# Reshaping a nanobody for a maleylpyruvate isomerase domain

The starting design was a 116-residue nanobody that had no reliably placed position on its target, a mycothiol-dependent maleylpyruvate isomerase metal-binding domain-containing protein from Actinomycetes. All structures and binding outcomes here were computed from modeled complexes, not measured.

Target: MSVARDERKALVDLMTELGPDAPTLCGTWTNRDLAAHLAIRERRPDTAPGILLKPFAKWSEKVQDDYAHKAWGELLELVRTPPFWIQPLDSYINTTEYFVHHEDVRRAQADWEPRPYDGKREHVLWKFLPFTARMTYRSSPVGVTLVRPDGAHIVAKPGANGVVITGEVAELVMLAFGRDQARVEYSGDADAVERVRSLNRSV

Starting nanobody: EVQLVESGGGLVQPGRSLTLSCAASGFILWFGNPGWYRQAPGKQRELVAAIDNGRIQYADSVKGRFTISRDNAKNSIYLQMNSLRPEDTALYYCAAYYWLLSSGYWGQGTQVTVSS

Predicted complex (target, then binder):
């Protein structure tokens, strides 16, 4: 069973448990907002032009509003059951997205704890992290290297006298996606570390 | 590229008003659940005000004094801050979540200092 499908199921189960009004780490998004986002992303690609092009914006806004007002159970089922055209690619392209958003819901709870180690999940996340990290750290003024506890590393940004960020794979992924709640250690010149910490890490 | 740029900060006396502006480029702002956050020295970053799927949300500490608004034509949001107090002193950030990607965008921040 793919990591993406496992994360999707776990996210939907958690949103079912917590309800539509629970917070997430995504700004002011509640679980309802996040579920609407996930469902629209997979089922309504026709909304994409309205994100960039003003003539289409009203249509995209109407779709977003329609999804946000669906019955909670209906919305959850849309997220749980990916469209048939997504299903062949779900295990490859959605792992990081569903992992990160699953953590966004989990870590918004006051008493959250790190999940148990999962070698399959860690492997898949590490495999895709170089692509994401090179994108999100590309504007860094200094080099950035991500290191996991066993010493394996990814060069997110080449450069001399760079910053090293050490942490579990899950934490390195959350940090690369701009979640500063990630539990990592920085090493390097103090000024360089501060510049890296203040980066706007977006994809 | 996606950018959020804040402006309008400064030094003001208690009881006075300021208007902060945040202009976005690279995406249409209202899809990003845009909002204002602030961080005072030695404190954690906190929500001040946001527009979230047509809903407006304020921190309890600023209700009745601050007003968030948006201008879709200028792809911008604003924060009207009235009856400013010394405890409103902070670095104010604009933020939005780009709904097609799992990432949020933050501006560089604009300093607001309220002192006599």

Numbering runs sequentially along each chain, without an antibody scheme. Every substitution was made in the nanobody, and each mutant was built from and compared with the best version so far, the working design.

## Arginine at 99, asparagine at 102

With arginine in place of Trp99 and asparagine in place of Ser102, the predicted interaction lost strength. The nanobody had no dependable pose before or after these CDR3 changes, so contacts could not explain the result.

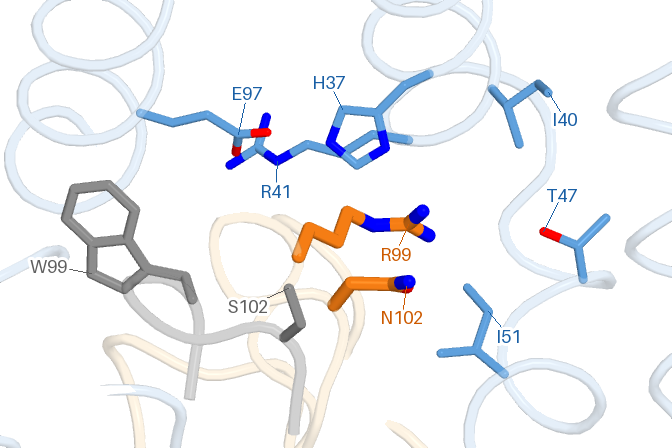
Trp99 to arginine and Ser102 to asparagine, with the old binder overlaid on the new pose, old side chains gray, new ones orange, and target residues including His37, Arg41 and Glu97 blue. Dashes in these pictures mark polar contacts in a single prediction; the text counts only contacts that most of the models share.

## Valine at 99

In the model, valine in place of Trp99 left the nanobody worse at binding. It removed a large aromatic surface from CDR3, though the pose remained too uncertain to say what that surface had touched.

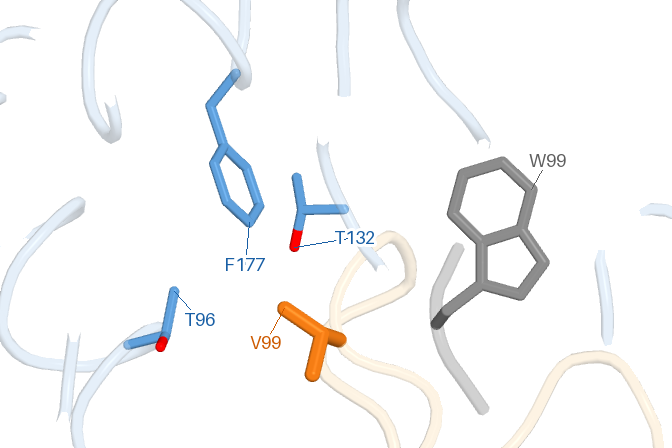
Trp99 to valine, with the old binder overlaid on the new pose and target Thr96, Thr132 and Phe177 drawn.

## Tryptophan at 28, valine at 99

Tryptophan in place of Ile28, together with valine in place of Trp99, was predicted to be detrimental. Adding an aromatic ring to CDR1 neither rescued the valine mutant nor settled the pose.

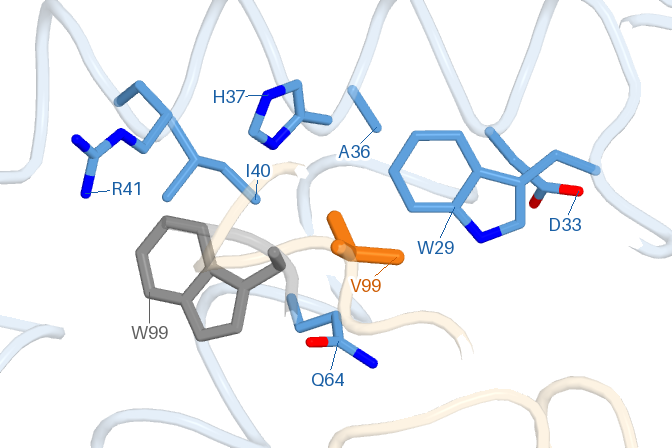
Trp99 to valine, with target Trp29, His37, Ile40 and Arg41.

## Isoleucine at 33

For isoleucine in place of Asn33, the prediction was weaker binding. A polar CDR1 side chain became hydrophobic, but there were no trustworthy contacts to interpret.

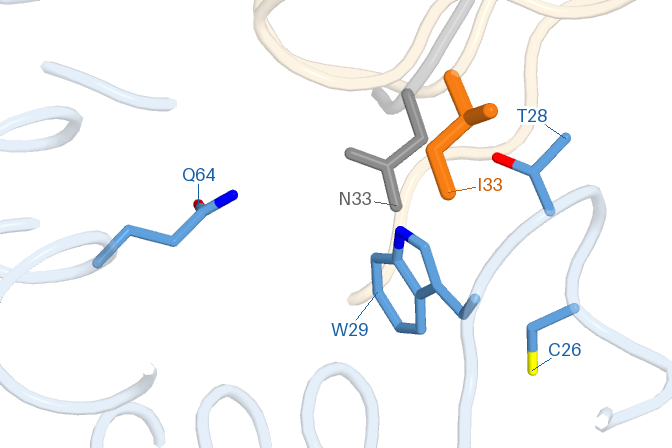
Asn33 to isoleucine, with target Cys26, Thr28, Trp29 and Gln64.

## Asparagine at 31

The mutant with asparagine in place of Phe31 showed essentially unchanged predicted binding. The CDR1 ring seemed dispensable in this still unsettled complex, and the substitution was not kept.

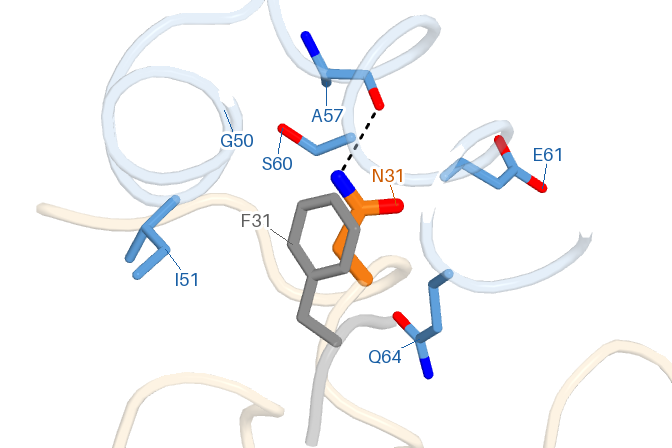
Phe31 to asparagine, with target Ile51, Ala57, Glu61 and Gln64.

## Aspartate at 28, glutamate at 33

Aspartate in place of Ile28 and glutamate in place of Asn33 made for a worse predicted binder. With two added negative charges in CDR1, the pose was still unresolved. The starting sequence remained the working design.

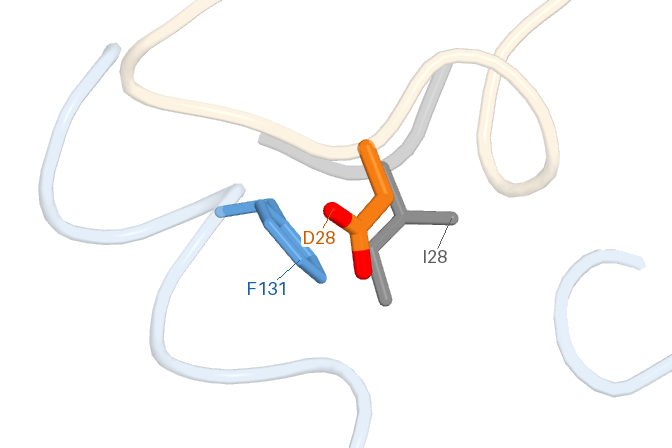
Ile28 to aspartate, with the old binder overlaid on the new pose and target Phe131 drawn.

## Arginine at 54

With arginine in place of Gly54, the predicted interaction gained a great deal of strength. The nanobody now had a well-defined pose, in which the new CDR2 side chain formed a salt bridge with Asp33 on a target helix. Glycine has no side chain to offer, so the long, positively charged arginine plausibly supplied an anchor. This mutant became the working design.

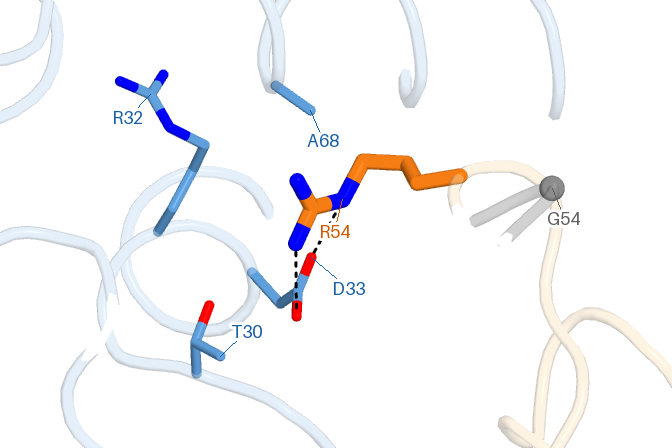
Gly54 to arginine, with target Thr30, Arg32, Asp33 and Ala68.

## Proline at 31

In the model, proline in place of Phe31 left the nanobody better at binding. Phenylalanine had rested against target Gly50, Ile51, Ala57, Ser60 and Glu61. Proline kept only Ala57 and Glu61 of these, but its backbone hydrogen-bonded to target Gln64.

Elsewhere, nanobody Trp30 reached target Glu61, and Arg54 settled against target Asp65 and Ala68. Nanobody Asn33 lost its contact with target Trp29, while nanobody Asp52 no longer sat near the like charge of target Asp33. The compact, rigid proline may have helped the loops seat better, and it was carried forward.

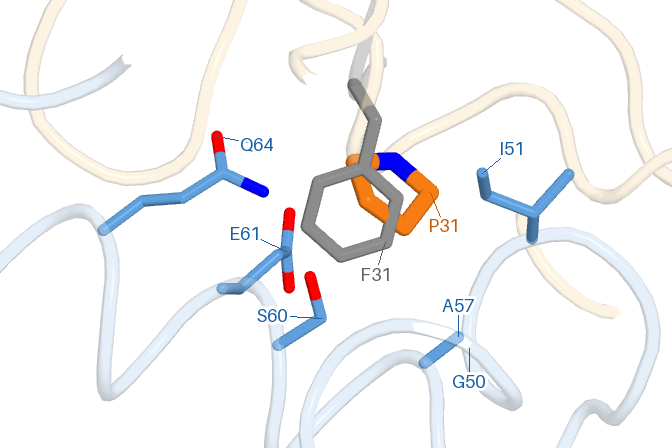
Phe31 to proline, with target Ala57, Ser60, Glu61 and Gln64.

## Histidine at 102, tyrosine at 103

Histidine in place of Ser102 and tyrosine in place of Ser103 were together predicted to hurt binding. Histidine preserved the hydrogen bond to target Glu97, and both rings lay against target Phe177. However, CDR3 positions 102, 103 and 104 lost hydrogen bonds to target Arg179, Arg201 and Ser202, respectively. Small serines probably fit these target loops better.

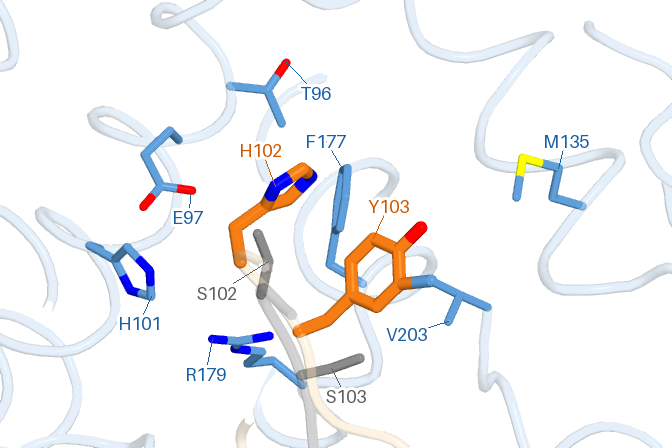
Ser102 to histidine and Ser103 to tyrosine, with target Glu97, Phe177, Arg179 and Val203.

## Leucine at 33, glutamine at 54

For leucine in place of Asn33 with glutamine in place of Arg54, the prediction was much weaker binding. Leucine could not replace asparagine's hydrogen bond to target Thr28 and only grazed the surface. Neutral glutamine still touched target Asp65, but lost the Asp33 salt bridge and the contacts with Ala68 and His69. The missing charge was a likely contributor, although the two effects were not separated.

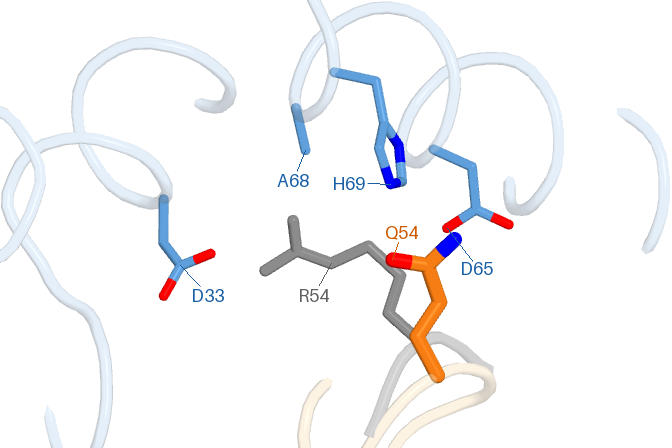
Arg54 to glutamine, with target Asp33, Asp65, Ala68 and His69.

## Valine at 28, glutamate at 31

The mutant with valine in place of Ile28 and glutamate in place of Pro31 showed sharply reduced predicted binding. Valine kept all of isoleucine's partners, and glutamate hydrogen-bonded to target Ser60 and Gln64. Yet nanobody Arg54 came away from target Asp65 and Ala68, and nanobody Arg70 lost a salt bridge to target Glu61. An acid may have suited this acidic helix poorly, but valine could have shared the blame.

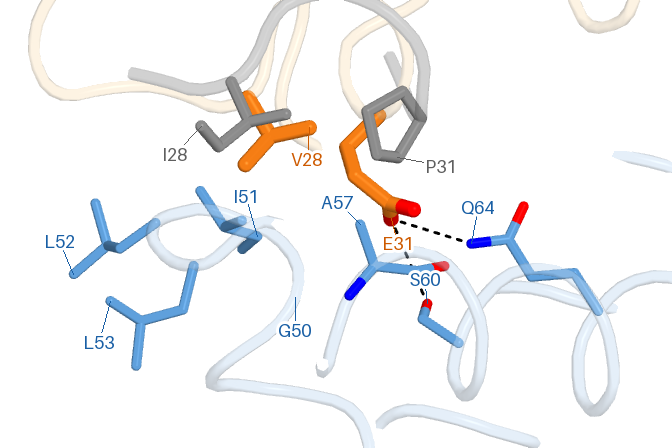
Ile28 to valine and Pro31 to glutamate, with target Ile51, Ala57, Ser60 and Gln64.

## Phenylalanine at 28

Phenylalanine in place of Ile28 made for a far worse predicted binder. Isoleucine had nestled against target Ile51 through Lys54 and Ala57. Phenylalanine kept the backbone hydrogen bond to target Ile51 but lost the packing against it and Ala57. Nanobody Trp30 and Pro31 also left target Glu61, and Arg54 left target Asp65, suggesting that the bulkier ring disturbed the fit nearby.

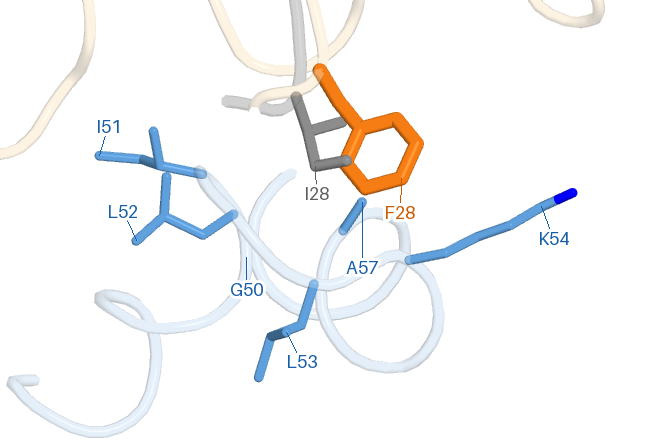
Ile28 to phenylalanine, with target Ile51, Leu52, Leu53, Lys54 and Ala57.

## Isoleucine at 97

With isoleucine in place of Tyr97, the predicted interaction lost much of its strength. The CDR3 tyrosine had covered target Cys26, Gly27 and Trp29, whereas isoleucine reached only Trp29. Nanobody Trp99 also shifted, leaving target Arg41 and Thr47 for Trp29, Ala36 and Ala68. The broad tyrosine ring may have both spanned the target loop and steadied CDR3.

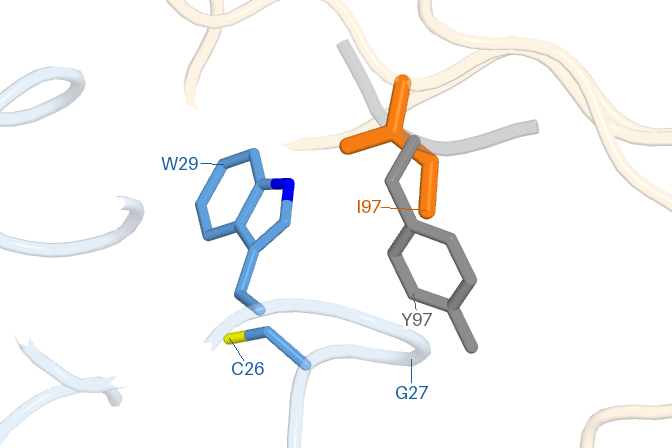
Tyr97 to isoleucine, with target Cys26, Gly27 and Trp29.

## Tyrosine at 31, histidine at 99

In the model, tyrosine in place of Pro31 and histidine in place of Trp99 left the nanobody worse at binding. Tyrosine touched more of the target than proline had. Histidine, however, gave up tryptophan's seat among target Ile40, Arg41, Thr47 and Ala48 for one by Trp29, Asp33, Ala36 and Gln64. Either substitution could have been costly, since proline had already beaten an aromatic residue and every earlier mutant lacking Trp99 had fared worse.

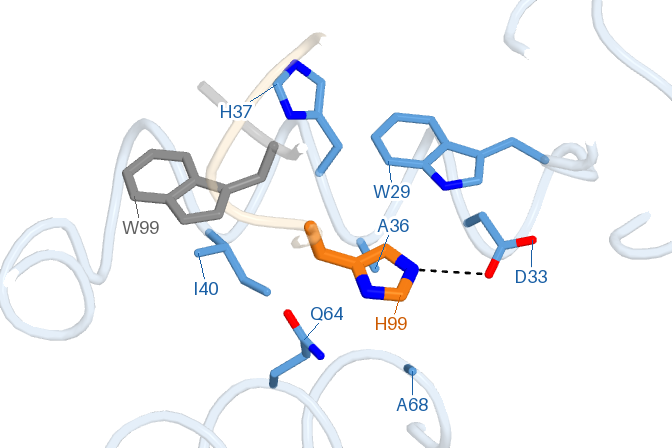
Trp99 to histidine, with target Trp29, Asp33, His37, Ile40 and Gln64.

## Isoleucine at 57, phenylalanine at 98

Isoleucine in place of Gln57 and phenylalanine in place of Tyr98 were together predicted to benefit binding. In CDR2, isoleucine stayed against target Thr28 without glutamine's hydrogen bond. In CDR3, tyrosine had leaned on target Ile51, while phenylalanine only brushed it, Trp29 and His37.

Nanobody Trp99 meanwhile left target Ile40 and gained Gly50, Ile51 and Ser60, as CDR1 shed some packing. A better seat for the tryptophan may explain the gain, though neither substitution was tested alone. Both were kept.

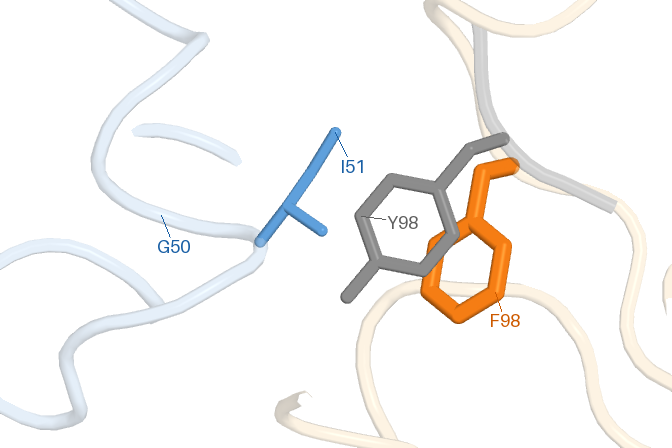
Tyr98 to phenylalanine, with target Gly50 and Ile51.

## The design with Pro31, Arg54, Ile57 and Phe98

The best design carried these four substitutions. It had a confidently modeled interface and far better predicted binding than the start.

Final nanobody: EVQLVESGGGLVQPGRSLTLSCAASGFILWPGNPGWYRQAPGKQRELVAAIDNRRIIYADSVKGRFTISRDNAKNSIYLQMNSLRPEDTALYYCAAYFWLLSSGYWGQGTQVTVSS

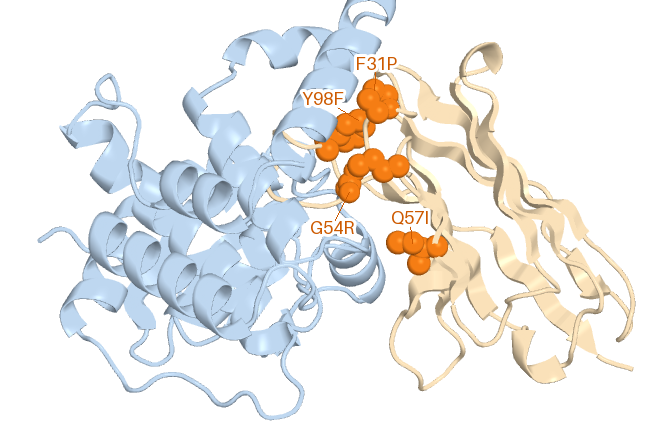
The whole final complex, with the target pale blue, the nanobody pale orange and side chains that differ from the start as orange spheres.

## What this target wants

The predictions favor arginine at nanobody position 54, where it joined Arg55 in pairing with target Asp33. In CDR1, they favor branched, aliphatic Ile28 against the target's Ile51 to Lys54 stretch, and compact Pro31 beside target Ala57.

In CDR3, they favor large aromatics, with Tyr97 across the target's Cys26 to Trp29 loop and Trp99 near target Thr47 and Ile51, followed by small, hydrogen-bonding serines at 102 and 103. The less polar Ile57 and Phe98 are supported only as a pair.

The predictions argue against an aromatic ring at nanobody position 28 and smaller side chains at 97 or 99. Less directly, they discourage replacing Asn33, neutralizing position 54, placing an acid at 31 or crowding 102 and 103 with rings.